# Substitutions in a 75-Residue Minibinder Against a Cysteine Dioxygenase Family Protein

The target surface covered by the binder is built mostly from β-strands, with loops at its edges. It mixes aromatic and aliphatic side chains with several arginines and a few acidic residues, so it offers a binder both greasy patches and positive charge. The target is a cysteine dioxygenase family protein from a Vulcanimicrobiota bacterium.

Target sequence: MTEVNNFGYSLLPGGELVFRQLIDELRDRGPLSRASSDIGTLLGQNARQWPGRETLLSRPGDYTRTRVYRDANFELLLLNWSAGATSAIHDHGGQHCWMLVLDGALVVDDYVRLDGGEVSGVAEVESRETRTLGPGAMDLRSGPFDLHRVGATPQSQAVSLHLYARPLQEFLVYDPPARRCDRAYSVYDAIVLDDRVVVRA

Starting binder sequence: MYRIIDAKVKGLKKLEELGDEITVEAEVELTLEDDNGNVITKDKFVIIIIKKEDYNKESVSKILTDSGYLVGSIS

This is the structural model for those sequences.
């Protein structure tokens, strides 16, 4: 069965995402840039509201980004990581970012930016620790110098829930051997409209 | 890792409005360079957020060309 929404997009089979309770609780807290210590607990308490990996777009060798919810105050995404998929080393555009692992495991490589970020293109970064996070584990990033690279292991896929205290749009990606950073623009592979995951028909 | 040399928007469709911003789908011809200097061209659909005043092919082409990289859109 092929189902098309009001915008001509296909609906994924079983593709309804139901984070209504989480979204309502986040909205009730107001601007998350003021929010404090209980966000991680809130995310963890609501981790099982999603319907499962089969409702998310999959791309071999890569990860996908599904926008679950966005308003002026925050943005919530699900990322589906194929085995071996990895992100660039990146910041979060000055936003607070909570990443909760929902399924599988993600390897998180910490980096810190050492310079003031004043010169476009030139960047000095230093690696820190590497951790492997399983379901229920969380990674929190704050500020322009708090960088990471995230990836699924070569042997398995993973799913993570991402909350940005303000909607993410522009951020920086880093190439430490080249001592450079470049602008990056946030894109989605899929979005939720009317509680359904929609992708290009 | 591919760096964007050029992005040419071939089609642009509004999906959603939120205040001063809109969610759009762009059909984009990407000119990409790998670490060895090899150049390829790839057609891709991407979903992005833009300001309402940027809702035209030329403005979105410039935004994407100036980006250097797109997260989650190139594989």
């Amino acid at each position: 069965m092929t189902e098309v929404n009001n915008f001509g997009y296909s609906l994924l089979p079983g593709g309804e995402l139901v984070f209504r309770q989480l979204i309502d609780e986040l909205r009730d807290r107001g601007p998350l840039s003021r929010a404090s210590s209980d966000i991680g607990t809130l995310l963890g308490q609501n981790a099982r509201q999603w319907p499962g990996r089969e409702t998310l777009l999959s791309r071999p060798g890569d990860y996908t980004r599904t926008r679950v919810y966005r308003d002026a105050n925050f943005e919530l995404l699900l990322l589906n990581w194929s085995a071996g998929a990895t992100s660039a080393i990146h910041d979060h555009g000055g936003q607070h970012c909570w990443m909760l692992v929902l399924d599988g495991a993600l390897v998180v490589d910490d980096y810190v930016r050492l310079d003031g970020g004043e010169v476009s293109g030139v960047a000095e970064v230093e690696s820190r620790e590497t951790r492997t996070l399983g379901p229920g584990a969380m990674d929190l990033r704050s500020g322009p110098f708090d960088l990471h690279r995230v990836g699924a292991t070569p042997q398995s896929q993973a799913v993570s829930l991402h909350l940005y205290a303000r909607p993410l749009q522009e951020f920086l990606v880093y190439d430490p051997p080249a001592r450079r950073c470049d602008r990056a623009y946030s894109v989605y592979d899929a979005i939720v409209l009317d509680d359904r995951v929609v992708v290009r028909a | 890792m591919y760096r964007i040399i050029d992005a040419k928007v071939k089609g642009l469709k509004k999906l959603e409005e939120l205040g001063d911003e809109i969610t759009v789908e762009a059909e984009v011809e990407l000119t990409l360079e790998d670490d060895n200097g090899n150049v390829i061209t790839k057609d891709k659909f991407v979903i992005i957020i833009i300001k309402k005043e940027d809702y035209n092919k030329e403005s979105v082409s410039k935004i994407l060309t100036d980006s250097g990289y797109l997260v989650g859109s190139i594989s």

In the starting model, binder strands 1 and 2 faced target residues Tyr9, Arg67, Arg70 and Arg200. Strand 3 ran beside target Tyr188, and strand 4 lay near target Val173, Asp182 and Phe171. All structures were modelled, and every shift in binding was a prediction, not a measurement. Whether any of these designs binds in reality is unknown. Each variant below was compared with the parent, meaning the best design up to that point.

## 1. E16R and S73M

Relative to the parent, the variant with E16R and S73M was predicted to disfavor complex formation with the target. Glu16, in binder strand 1, had formed a salt bridge with target Arg67 and packed on target Leu193. Arg16 kept only the packing. In the loop near the C-terminus, Ser73 had made slight contact with the target, and Met73 made no steady contact. Placing a positive charge near target Arg67 probably contributed to the loss. The parent was retained.

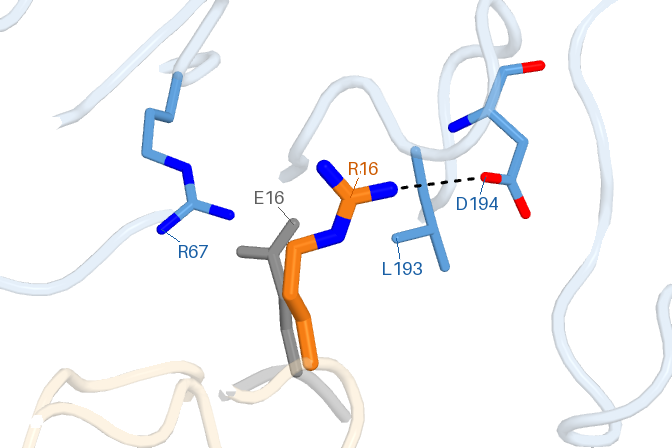
Close-up of E16R, with the old side chain in gray, the new one in orange and target residues Arg67, Leu193 and Asp194 in blue. Each close-up shows one of several predicted models, with close polar atoms joined by dashes; only those that persist from model to model count as bonds in the text.

## 2. L15Y, E25D and I47V

If L15Y, E25D and I47V went ahead, the parent would remain the better binder of the target, according to the prediction. Tyr15 gave up Leu15's packing on target Tyr9 and lay instead against target Val4, Ile191, Leu193 and Val198. Asp25, in strand 2, kept the salt bridge with target Arg200 but lost Glu25's hydrogen bond to target Tyr9 and its packing there. Val47, in strand 3, preserved the backbone pairing with target Tyr188 while exchanging packing on target Ile191 for Arg200. The shorter acid at position 25 may have been unable to reach Tyr9. None of the three substitutions was carried forward.

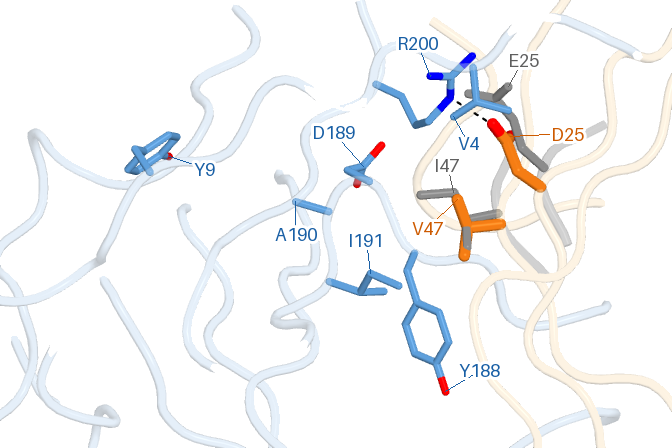
Close-up of I47V and E25D, with target residues Tyr9, Tyr188, Ile191 and Arg200 among those drawn.

## 3. L15W and Y69I

According to the prediction, the L15W and Y69I variant bound the target worse than the parent. Trp15 packed on target Asn5, Ile191 and Leu193, but no longer on target Tyr9. In strand 4, Ile69 still packed on target Val173 and Asp182 and added Ala184, yet it kept only one of Tyr69's two backbone pairings, the one with target Tyr185 and not that with Arg183. Neighboring Leu70 and Val71 also lost packing, on target Val187 and Arg65 respectively. Isoleucine, lacking an aromatic ring, may have been a poor stand-in for tyrosine. Leu15 and Tyr69 stayed.

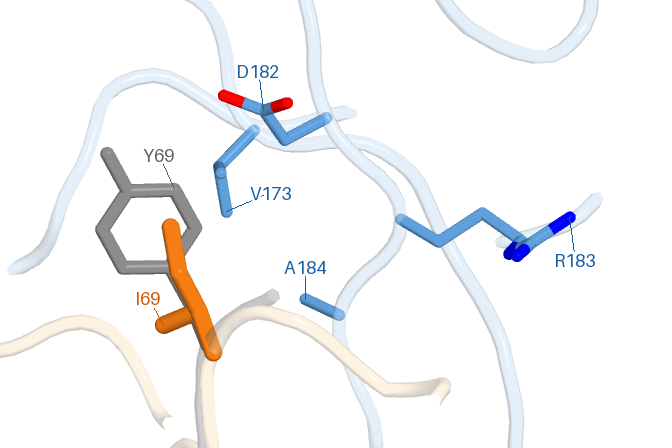
Close-up of Y69I, with target residues Val173, Asp182, Arg183 and Ala184.

## 4. E16R, I50Q and G72P

The binder bearing E16R, I50Q and G72P was predicted to engage the target far less tightly than the parent did. The modelled pose shifted. Arg16 made no steady contact, so both the salt bridge with target Arg67 and the packing on target Leu193 were gone. Position 50, at the edge of the interface, touched the target only lightly before and after. Pro72 lost the backbone hydrogen bond that Gly72 had made to target Arg59. Charge repulsion between Arg16 and target Arg67 is one plausible factor, though the three substitutions cannot be separated. The parent stood.

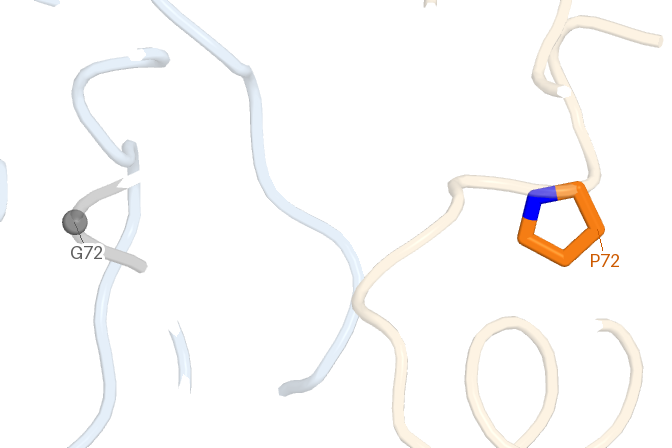
Close-up of G72P, with the old binder laid onto the new pose and no target residue close enough to be drawn.

## 5. K44F and S67H

Relative to the parent, the variant with K44F and S67H was predicted to favor complex formation with the target. Neither Lys44 nor Phe44, in strand 3, made steady contact. In the loop after the helix, Ser67 had paired through its backbone with target Ala184. His67 gave up that pairing, but hydrogen-bonded to target Glu170 and packed on target Glu170, Arg183, Ala184 and Tyr185. Elsewhere, Glu25 lost its salt bridge with target Arg200. The larger, polar ring of histidine probably suited this mixed surface, although Phe44 arrived with it. Both substitutions entered the new parent.

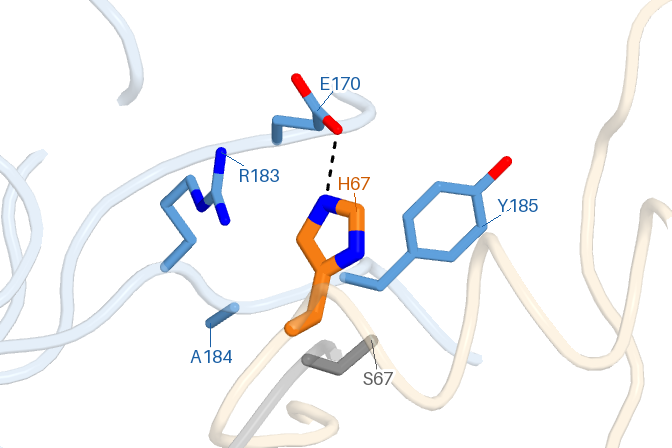
Close-up of S67H, with target residues Glu170, Arg183, Ala184 and Tyr185.

## 6. F45Y, I49T and G68K

If F45Y, I49T and G68K went ahead, the parent would be outperformed as a binder of the target, by prediction. Tyr45 kept Phe45's packing on target Ala201 but not its backbone hydrogen bond to target Arg200. Thr49, also in strand 3, retained packing on target Arg70 and the backbone hydrogen bonds to target Gln169 and Tyr185, losing only the packing on Tyr188. Lys68 preserved Gly68's backbone pairing with target Arg183 and newly packed on target Asp182. His67 also gained a hydrogen bond to target Arg183. Lysine's positive charge beside Asp182 may have helped, but no single substitution can be credited. All three were carried forward.

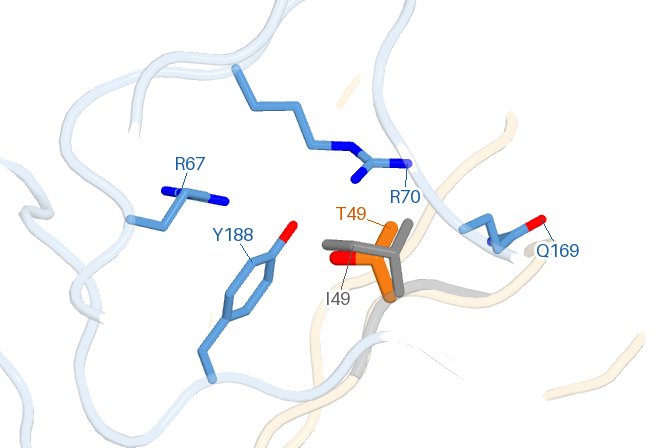
Close-up of I49T, with target residues Arg67, Arg70, Gln169 and Tyr188.

## 7. M1Q, E21H and T49I

According to the prediction, the M1Q, E21H and T49I variant bound the target much worse than the parent. Gln1 lost Met1's packing on target Val173 and Asp175. His21, in strand 2, replaced a salt bridge with target Arg70 by a hydrogen bond to, and packing on, target Gln169. Ile49 regained packing on target Tyr188 but lost the backbone hydrogen bonds to target Gln169 and Tyr185. Removing the negative charge opposite Arg70 probably mattered, within a combination that also disturbed two other positions. The parent was kept.

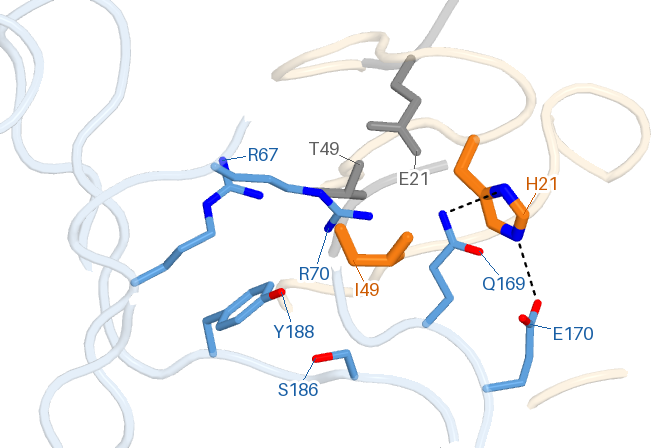
Close-up of T49I and E21H, with target residues Arg67, Arg70, Gln169 and Tyr188 among those drawn.

## 8. I22V and E25I

The binder bearing I22V and E25I was predicted to engage the target more tightly than the parent did. Position 22, in strand 2, made no steady contact with either side chain. Glu25 had by then held only a hydrogen bond to the backbone of target Ala201, whereas Ile25 packed on target Phe7, Tyr9 and Arg200. Lys13, in strand 1, also came to pack on target Phe7 and Tyr9 and to hydrogen-bond to Tyr9. A nonpolar side chain probably suited the aromatic pair better than a charged one. Val22 and Ile25 both joined the new parent.

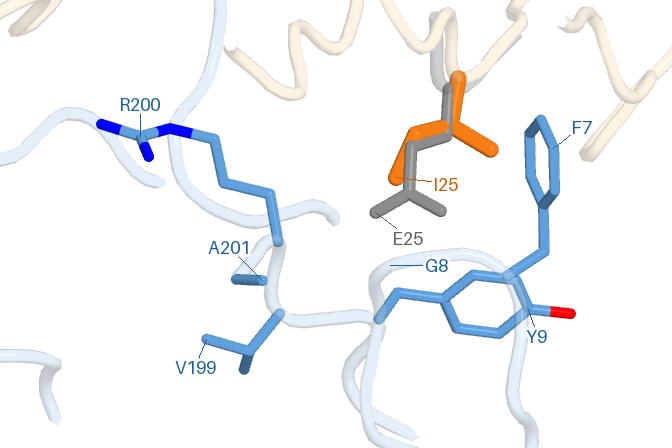
Close-up of E25I, with target residues Phe7, Tyr9, Arg200 and Ala201 among those drawn.

## 9. E16D, Y45T and G72W

Relative to the parent, the variant with E16D, Y45T and G72W was predicted to disfavor complex formation with the target. Asp16 maintained both the salt bridge with target Arg67 and the packing on Leu193. Thr45 lost Tyr45's packing on target Phe7, Gly8 and Ala201, gaining contacts with target Arg200. Trp72 packed on target Tyr63, Arg65 and Phe171, where Gly72 had made only slight contact. Meanwhile, adjacent Val71 lost backbone hydrogen bonds to target Arg65 and Val187. The bulk of tryptophan may have disturbed its neighbor. The parent remained in place.

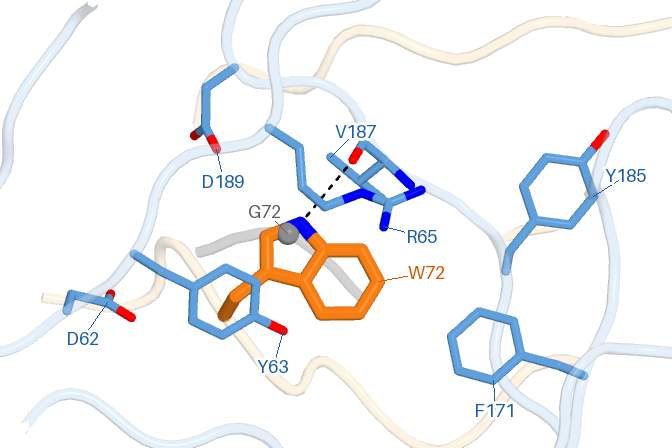
Close-up of G72W, with target residues Tyr63, Arg65, Phe171 and Val187 among those drawn.

## 10. K13E and I47M

If K13E and I47M went ahead, the parent would remain the better binder of the target, according to the prediction. The modelled pose changed. Glu13 lost Lys13's contacts with target Phe7 and Tyr9, leaving a faint touch on Leu193. Met47 lost the backbone pairing with target Tyr188 and packed on target Arg70 and Pro167 instead. Methionine's longer side chain may have fitted poorly beside the strand, but the changed pose prevents a firm assignment. Lys13 and Ile47 were retained.

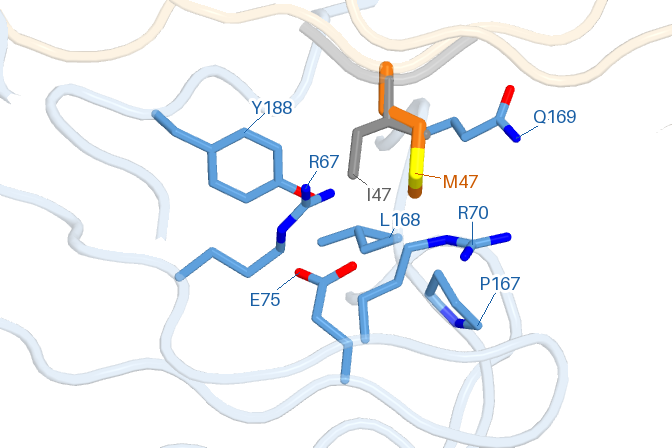
Close-up of I47M, with the old binder laid onto the new pose and target residues Arg70, Pro167 and Tyr188 among those drawn.

## 11. L15W and V46I

According to the prediction, the L15W and V46I variant bound the target much worse than the parent. The pose again differed. Leu15 had packed on target Tyr9, Ile191 and Val198, while Trp15 packed only on target Arg67. Ile46, in strand 3, gained packing on target Tyr185 and Val187, where Val46 had only brushed target Arg200. Tryptophan was probably too large to settle where leucine had been. Neither substitution was adopted.

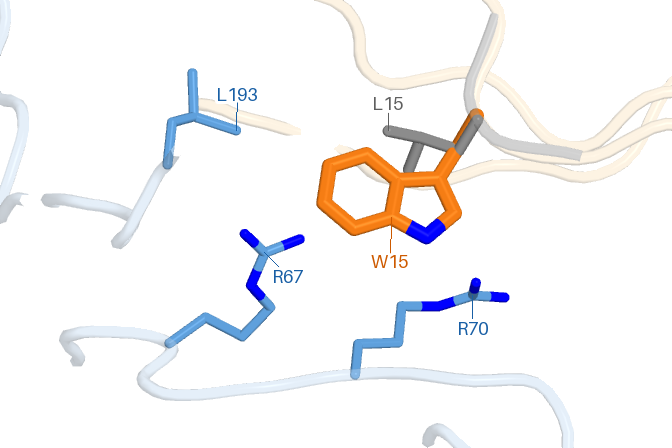
Close-up of L15W, with the old binder laid onto the new pose and target residues Arg67, Arg70 and Leu193.

## 12. I47N and V71I

The binder bearing I47N and V71I was predicted to engage the target far less tightly than the parent did. Asn47 kept the backbone pairing with target Tyr188, added a side-chain hydrogen bond to that residue's backbone, and traded packing on target Arg200 for Ile191. Ile71, in strand 4, still packed on target Arg65 and Phe171 and added Ala184, but lost Val71's backbone hydrogen bonds to target Arg65 and Val187. The extra size at position 71 may have cost those bonds. The contacts do not fully explain so large a drop. The parent was unchanged.

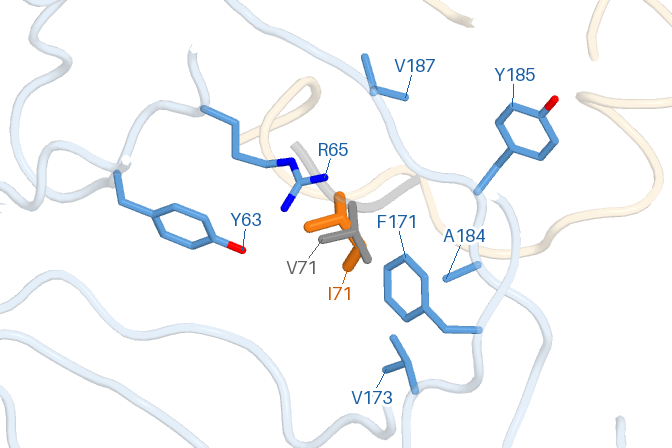
Close-up of V71I, with target residues Arg65, Phe171, Ala184 and Val187 among those drawn.

## 13. R3K, K13L and L15M

Relative to the parent, the variant with R3K, K13L and L15M was predicted to disfavor complex formation with the target. Position 3 was marginal throughout. Leu13 exchanged Lys13's contacts with target Phe7 and Tyr9 for packing on Leu193, and Met15 held no steady contact. The pose shifted, and Glu16 and Glu21 lost their salt bridges with target Arg67 and Arg70. Those lost charge pairs offer a likely reason, though which substitution caused the shift is unclear. All three original residues stayed.

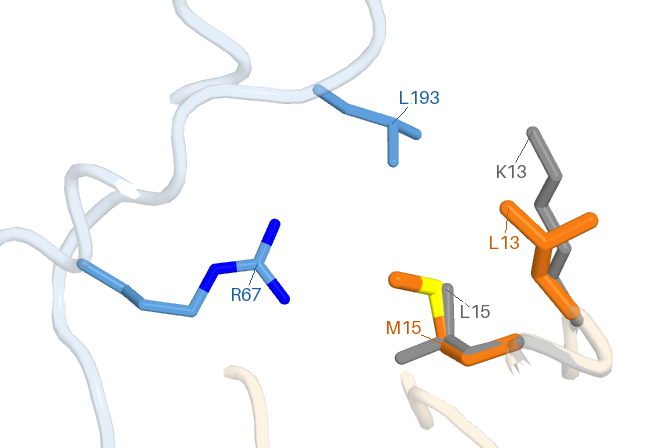
Close-up of K13L and L15M, with the old binder laid onto the new pose and target residues Arg67 and Leu193.

## 14. K68N, Y69M and S73Y

If K68N, Y69M and S73Y went ahead, the parent would be by far the better binder of the target, by prediction. Asn68 only grazed target Asp182 and Arg183, losing Lys68's packing and backbone pairing. Met69 lost Tyr69's backbone pairings and its packing on target Val173 and Asp182. Tyr73 lost all of Ser73's contacts, including hydrogen bonds to target Asp62 and Arg200. Replacing lysine with uncharged asparagine beside Asp182 may have weakened this edge, but the pose also shifted. The parent was retained.

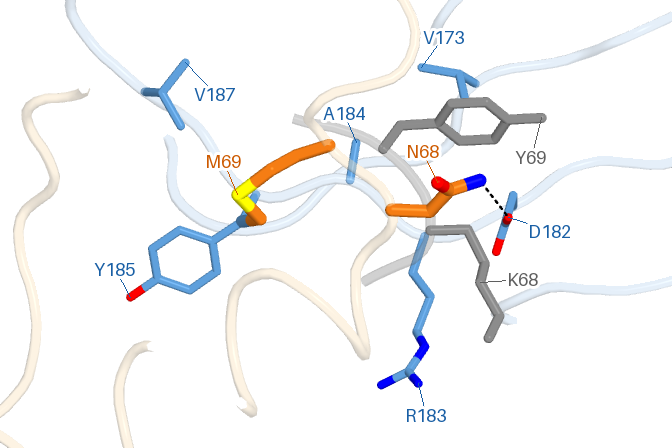
Close-up of Y69M and K68N, with target residues Val173, Asp182, Arg183 and Ala184 among those drawn.

## 15. I25T and I63L

According to the prediction, the I25T and I63L variant bound the target worse than the parent. Thr25 held no steady contact, abandoning Ile25's packing on target Phe7, Tyr9 and Arg200. Lys13 and Leu15 also lost their contacts with Tyr9. Leu63, in the helix, packed on target Tyr185 just as Ile63 had. Threonine's smaller, more polar side chain was probably a weaker match for the aromatic patch. Ile25 and Ile63 remained.

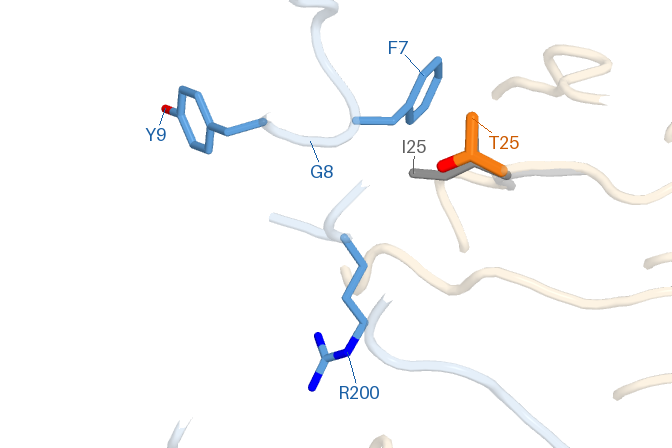
Close-up of I25T, with target residues Phe7, Gly8, Tyr9 and Arg200.

## 16. K13E and T49A

The binder bearing K13E and T49A was predicted to engage the target about as tightly as the parent did. Glu13 kept packing on target Phe7 and the hydrogen bond to Tyr9, losing only its packing on Tyr9. Ala49 matched Thr49 in packing on target Arg70 and in its backbone hydrogen bonds to Gln169 and Tyr185. The unchanged backbone bonds suggest that threonine's polar group contributed little. With no predicted gain, the parent stood.

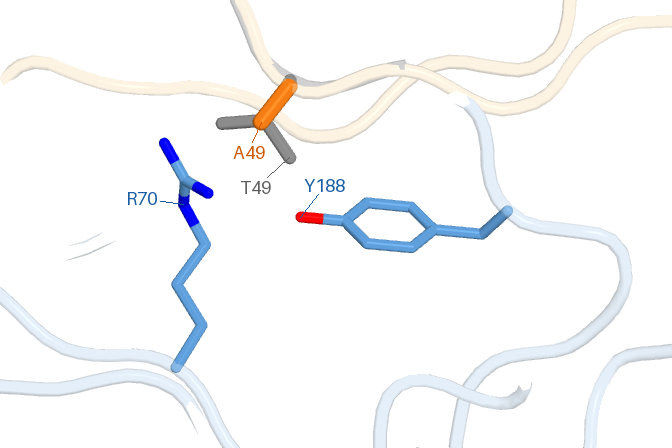
Close-up of T49A, with target residues Arg70 and Tyr188.

## The final design

The best design was therefore the parent established by I22V and E25I, which also carried K44F, F45Y, I49T, S67H and G68K. It was predicted to bind far better than the starting design, with a confidently modelled interface.

Final binder sequence: MYRIIDAKVKGLKKLEELGDEVTVIAEVELTLEDDNGNVITKDFYVIITIKKEDYNKESVSKILTDHKYLVGSIS

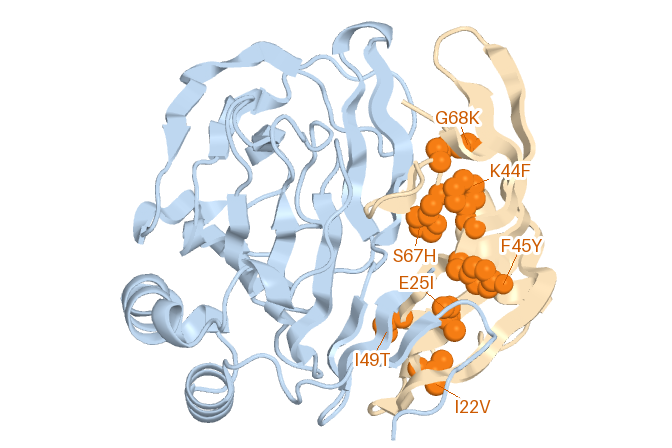
The whole final complex, with the target in pale blue, the binder in pale orange and the side chains that differ from the start as orange spheres.

## What this target wants from a binder

The predictions favored a nonpolar residue at binder position 25, against target Phe7 and Tyr9: isoleucine arrived in an improved variant, and threonine in a weaker one. Leucine at 15 served the same patch, while tyrosine, tryptophan and methionine there all appeared in weaker variants.

Acids suited the target's arginines. Glu16 faced Arg67 and Glu21 faced Arg70, and variants that lost either salt bridge fared worse. Asp16 kept its bridge, but its value was not isolated.

At the other edge, His67 and Lys68 suited a surface containing Glu170 and Asp182, and Tyr69 was better left aromatic. Val71 and Ile47 supported backbone pairing, and every variant altering them did worse. Position 49 seemed to accept a small side chain, threonine or alanine. Position 13 gave mixed results with glutamate.

The predictions advised against positive charge at 16, bulk or proline at Gly72, and larger side chains at Ser73. Most of these substitutions were tested in combination, so these remain tendencies rather than isolated effects.